Mutational analysis of a nanobody designed against a Leptotrichia DUF2513 protein

The target is a DUF2513 domain-containing protein from Leptotrichia. The site spans strands, loops and parts of helices, and mixes aromatic, aliphatic and charged side chains. The binder is a 121-residue nanobody, and numbering is sequential along each chain.

Target sequence: MRLNPDLIRDILLKAELESYSILGSGDSWFDDDEKNYQKPKELSNYSDKEIEYHVKHLKEIDLLITKADYGKLIDILDLTVKGHNFVSNIKNDENWNKIKEISDNIGSSSVETLIKISDKLISELIDNQFIQHQ

Starting nanobody: QVQLVESGGGLVQAGGSLRLSCAASGFTSSFRSAHWYRQAPGKEREWVAAISSSGDSTHYADSVKGRFTISRDNAKNTVYLQMNSLKPEDTAVYYCNVDLLLGGGRFVDYWGQGTQVTVSS

The two are predicted to dock like this:
Amino acid sequence: MRLNPDLIRDILLKAELESYSILGSGDSWFDDDEKNYQKPKELSNYSDKEIEYHVKHLKEIDLLITKADYGKLIDILDLTVKGHNFVSNIKNDENWNKIKEISDNIGSSSVETLIKISDKLISELIDNQFIQHQ
Amino acid sequence: QVQLVESGGGLVQAGGSLRLSCAASGFTSSFRSAHWYRQAPGKEREWVAAISSSGDSTHYADSVKGRFTISRDNAKNTVYLQMNSLKPEDTAVYYCNVDLLLGGGRFVDYWGQGTQVTVSS
């Protein structure tokens, strides 16, 4: 499945604010809890399959803290330190649009590439602040 | 304020039994599935058992299947772990974990303080 940068951002921004669940494709352990599942409204425009794919990827690269996977529900508890650092770089819409534009121009939209671009963009913004005050 | 208090731990000889309780207070709404975890010295916290919100579905780690039984009394907001045929390898601090549903896919994750279980040879 192709990575969607905007979905990556939406998952991480919500994880900064609160713990939440998504519906995965695992075995059904808690039929009553899974029947009562409500998709977060911030993610309502994405399919459950697409959300699960991105969450698993973000967990694998150490941006999310999750509970152990038991049944179909995947519980996102919080961001890792690495996840917080990345989120801080991408909260601003103008910066986010620049990061996506650079990623598109390079022809790579891997999460690792988005992180590298975000770090470099923030570093250059910091440098410009010091140059202006010289 | 929401509080979880584990009790029922102690020292027991191998082959013995203990019953742990996790009493939840300060809840005005229902909580989702409940879990027991344990952590031995120098090891990562590991999952032990889970029970659905209704109590109708239970699951266990392979290391405790057939020996441990999770149950709940929703009228008392209490989760139990009956531990039989205890082994020295079961020695750990046992924690209960529950989630308070906030709606819209959101929850708050609560942990108890833990109760020590020590199984001697």

All structures and effects on binding are computational predictions, not measurements. Each step mutates the parent, the best design so far, and is compared with it.

Step 1 is N97P+G104A in CDR3, where N97 hydrogen-bonds to target K67 and the G104 backbone to target Q38. In this binder, the pair is predicted to impair binding severely. No reliable pose emerges. Proline removes a polar side chain and either mutation could distort the loop, but their effects cannot be separated.

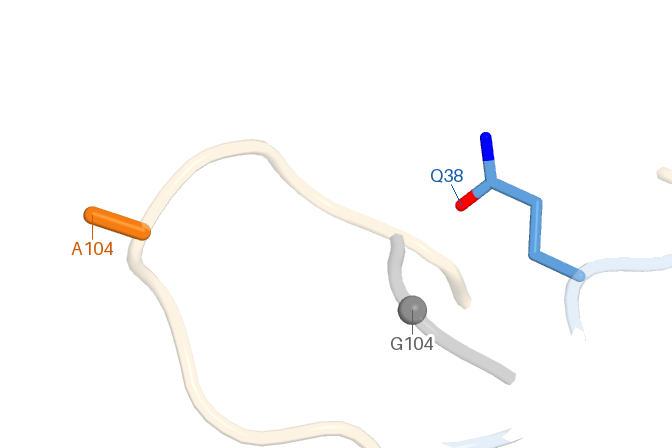
G104A laid onto the parent's pose near target Q38, with the old residue gray, the new one orange and the target blue. Only one of the repeated predictions is pictured each time, with dashes for its possible hydrogen bonds; the discussion ignores those that don't recur across predictions.

Step 2, R106P, replaces an arginine that lies against target E18 and forms a salt bridge with it. With this mutation present, the binder's hold is expected to loosen sharply. The complex is uncertain, plausibly because proline both removes the charge pair and constrains a stretch of backbone that pairs with the target.

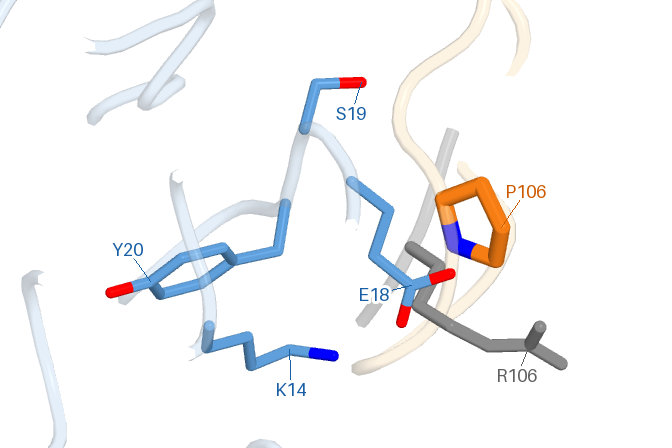
R106P with target K14, E18, S19 and Y20.

Step 3 is R32Y+R106G. R32 in CDR1 forms a salt bridge with target D75, hydrogen-bonds to target S21 and touches target D33 and L73, while R106 pairs with target E18. The combination appears strongly to disfavor modelled binding. No dependable pose remains, and the loss of either arginine could be responsible.

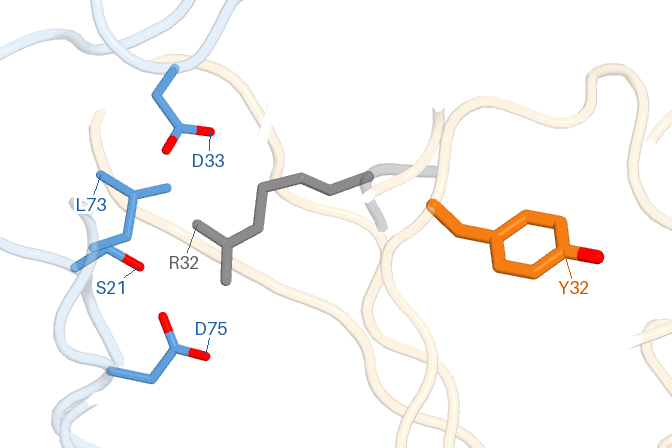
R32Y with target S21, D33, L73 and D75.

Step 4 is S53K+F107V. S53 in CDR2 hydrogen-bonds to target D32 and D33. F107 in CDR3 pairs its backbone with target S19 and rests against target S19, Y20, D75 and L77. These mutations greatly lower predicted affinity. The binder's placement is unresolved; losing the aromatic ring is a possible cause, though this step does not isolate it.

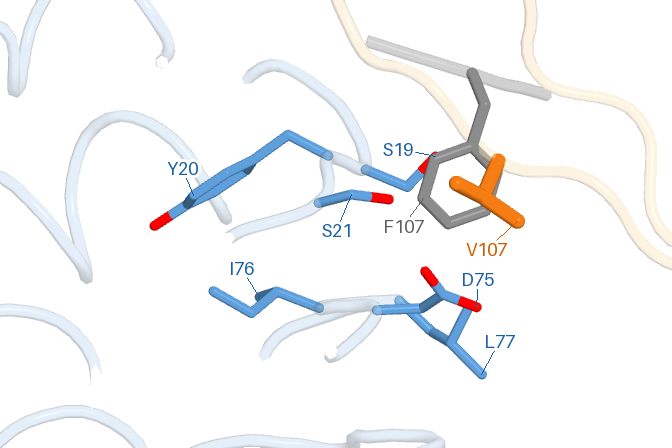
F107V with target S19, Y20, D75 and L77.

Step 5, S52G, removes a CDR2 side chain that contacts target F30. The predicted consequence is roughly preserved binding, and the parent is retained. G52 only grazes target F30, D32 and D33. However, binder S57 now meets target F30 and the binder's S53 backbone bonds to target D32, which may compensate.

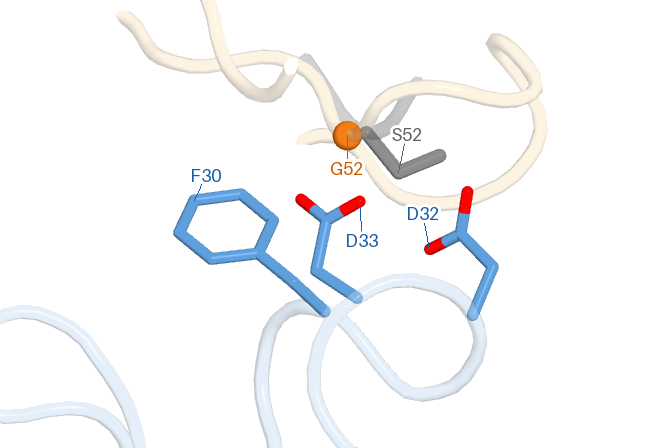
S52G with target F30, D32 and D33.

Step 6, D99F, alters a CDR3 aspartate that forms a salt bridge with target K67 but lies near the like-charged target D75. Introducing it decreases computed affinity substantially. No credible pose is found, suggesting that the salt bridge outweighs the repulsion or that a ring fits poorly here.

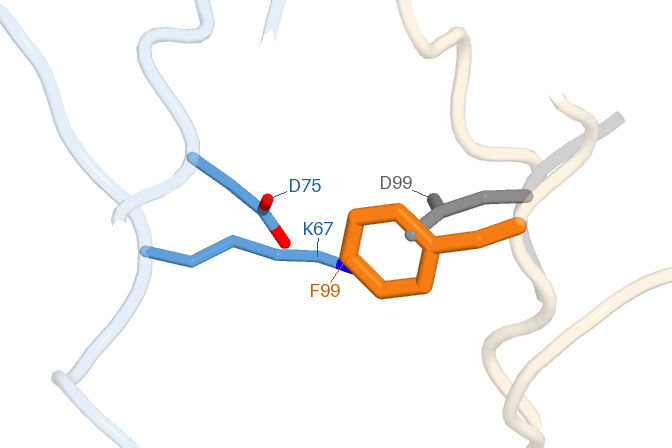
D99F laid onto the parent's pose, with target K67 and D75.

Step 7, D109S, changes another CDR3 aspartate paired with target K67, one that also contacts target L77. In this binder, it improves predicted binding and is carried forward. S109 scarcely reaches either residue. Binder S33 gains a side-chain hydrogen bond to target D33, while binder R32, S53 and S54 each give up a contact. These shifts do not clearly explain the gain.

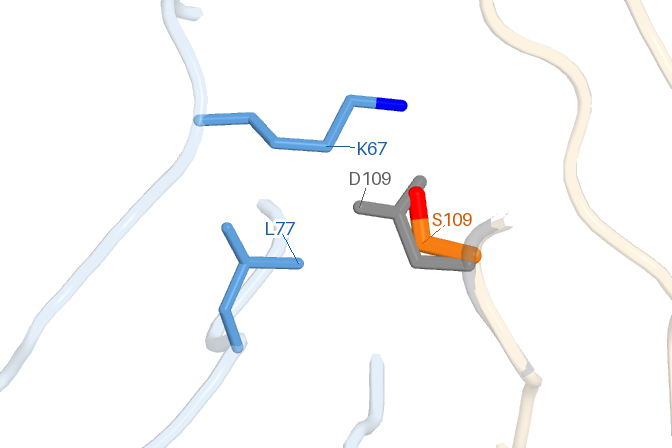
D109S with target K67 and L77.

Step 8 is F107V alone, replacing the ring that lies on target S19, Y20, D75 and L77. With valine present, the hold is expected to loosen greatly. The pose is again unreliable, probably because a small, β-branched side chain cannot cover this patch. This mutation could therefore account for step 4.

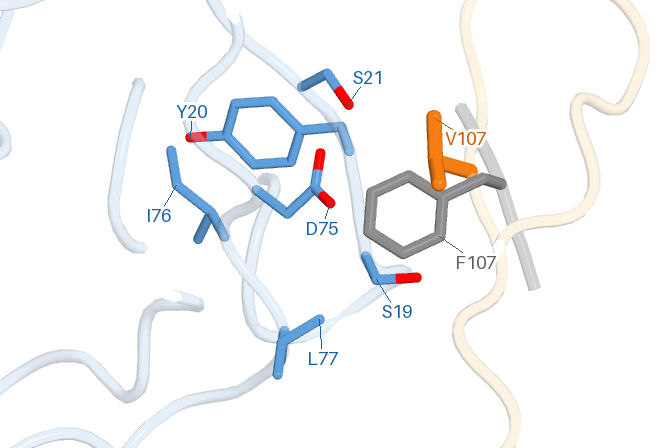
F107V beside target S19, Y20, S21, D75, I76 and L77.

Step 9 is H59S+S109M. H59 in CDR2 lies against target W29 and F30 and hydrogen-bonds to the backbone of the former, while S109 makes little contact. Together, the mutations appear to disfavor modelled binding. M109 reaches target K67 and L77, but S59 merely brushes target Y70. Binder W47 also loses target W29, and binder R106 its salt bridge. Reduced aromatic packing may outweigh the methionine's contacts, although neither mutation is tested alone.

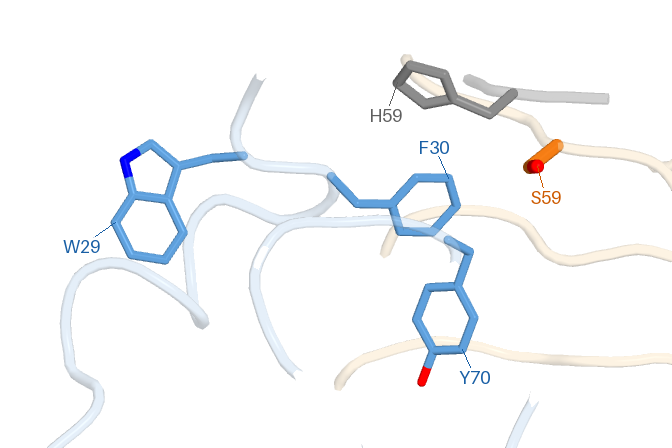
H59S with target W29, F30 and Y70.

Step 10 is H35W+D99W. H35 in CDR1 contacts target Y70, and D99 pairs with target K67. The effect is a steep fall in predicted affinity. The binder cannot be placed with confidence. As with D99F, a ring replaces a charge partner of the target lysine, and two tryptophans may also crowd the site.

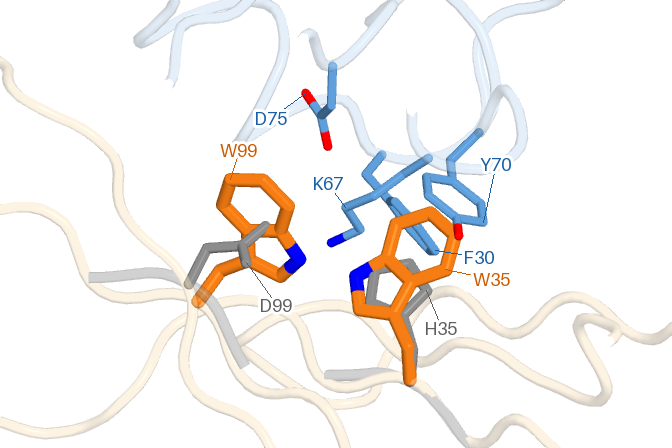
H35W+D99W laid onto the parent's pose, with target F30, K67, Y70 and D75.

Step 11, F107I, again replaces the ring over target Y20 and L77. The computed consequence is much weaker binding. Like valine, isoleucine yields no trustworthy pose, which suggests that this position needs the shape or reach of phenylalanine as well as its hydrophobicity.

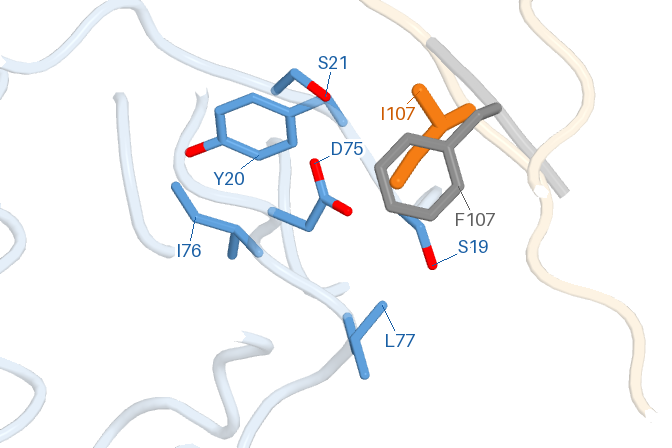
F107I with target S19, Y20, D75 and L77.

Step 12 is S33W+H35D in CDR1. S33 touches target F30 and hydrogen-bonds to target D33, while H35 rests on target Y70. Introducing the pair increases predicted affinity, and both join D109S in the parent. W33 contacts target F30, D31, E34 and Y70, and D35 forms a salt bridge with target K67. Both new residues hydrogen-bond to target Y70. Broader aromatic packing and the added charge pair may each contribute, in unknown shares.

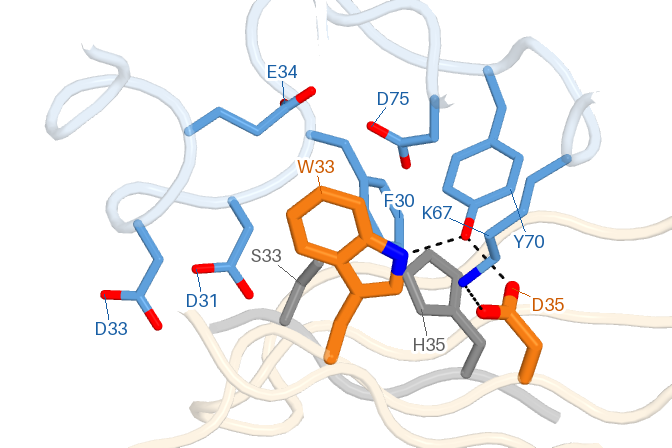
S33W+H35D with target F30, D31, E34, K67 and Y70.

Step 13, S109D, restores the starting aspartate in place of a serine that only skims target L77. In this parent, it is predicted to impair binding severely. No reliable pose results, although the starting design accommodates D109. With binder D35 and D99 already paired to target K67, another carboxylate may concentrate too much negative charge.

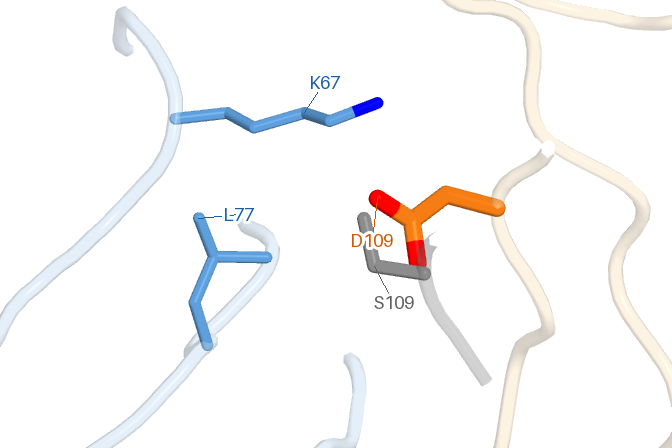
S109D with target K67 and L77.

Step 14, S53R, replaces a serine that now hydrogen-bonds to target D31 through both side chain and backbone. With arginine present, the hold is expected to tighten, and the mutation is kept. R53 forms a salt bridge with target D33. Binder R32 and W33 also settle against that aspartate, while W33 loses target D31 and E34 and its hydrogen bond to target Y70. A long, positive side chain probably suits this acidic stretch. The lysine in step 4 is no counterexample, since F107V accompanies it.

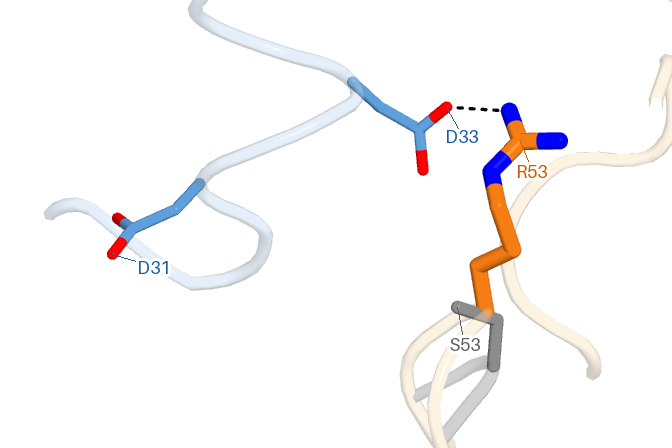
S53R with target D31 and D33.

Step 15, N97K, changes the asparagine that hydrogen-bonds to target K67. On its own, it appears strongly to disfavor modelled binding. The pose is uncertain, but the likely cause is that a hydrogen-bond acceptor becomes a positive charge facing another lysine.

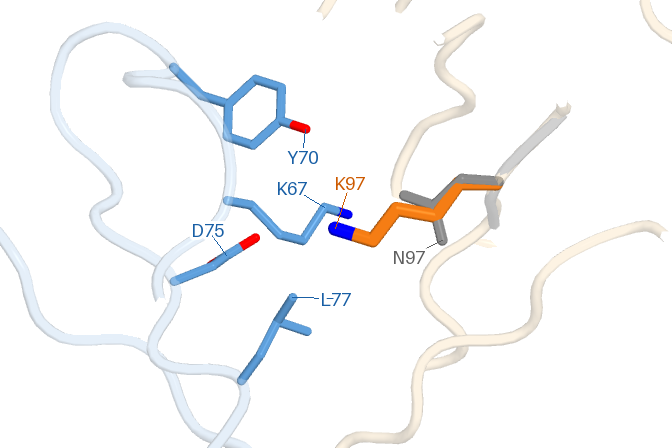
N97K laid onto the parent's pose, with target K67, Y70, D75 and L77.

Step 16 is R32K+S52K. R32 engages target S21, D33 and D75, and S52 touches target F30. The pair markedly lowers predicted affinity. K32 makes only glancing contact with target D32, D33 and N36, K52 forms a salt bridge with target D32, and binder W33 loses target D33, Y70 and L73. Lysine may fail to reproduce arginine's hydrogen-bond geometry, or the new salt bridge may draw the binder out of position.

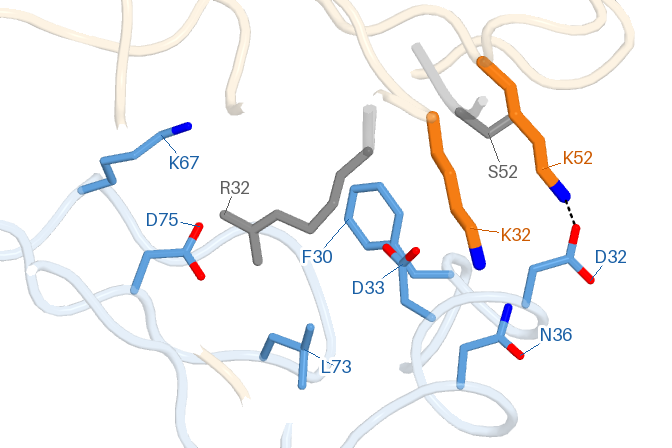
R32K+S52K with target F30, D32, D33, N36 and D75.

The best design overall comes from step 14. It carries S33W+H35D+S53R+D109S and is predicted to bind far better than the starting nanobody.

Final nanobody: QVQLVESGGGLVQAGGSLRLSCAASGFTSSFRWADWYRQAPGKEREWVAAISRSGDSTHYADSVKGRFTISRDNAKNTVYLQMNSLKPEDTAVYYCNVDLLLGGGRFVSYWGQGTQVTVSS

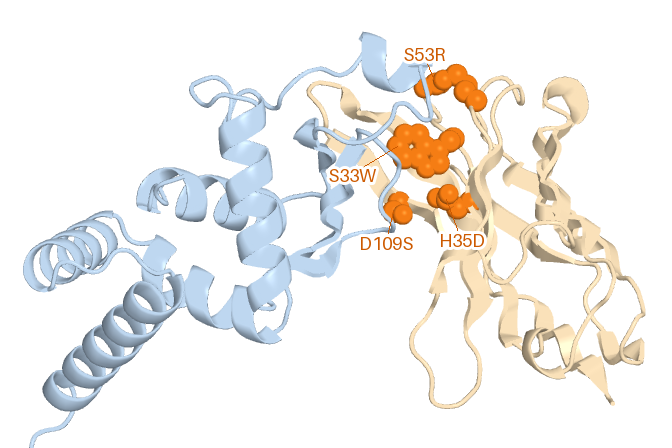
The final complex, with the target pale blue, the binder pale orange and side chains that differ from the start as orange spheres.

The predictions favor a binder that covers two hydrophobic patches and matches the surrounding charges. Phenylalanine at binder position 107 covers target Y20 and L77, while tryptophan at 33, tested only together with aspartate at 35, covers target F30 and Y70. Binder W47 and H59 extend the packing to target W29. Target K67 is best served by binder D35, N97 and D99, with a small, neutral serine at 109. Arginines at binder positions 32, 53 and 106 meet target D75, D33 and E18, respectively.

On the binder, the predictions disfavor valine or isoleucine at 107, proline at 106, lysine at 97, an aromatic ring at 99, and aspartate at 109, especially alongside W33 and D35. They also argue against replacing R32 or H59, although that evidence comes only from paired mutations.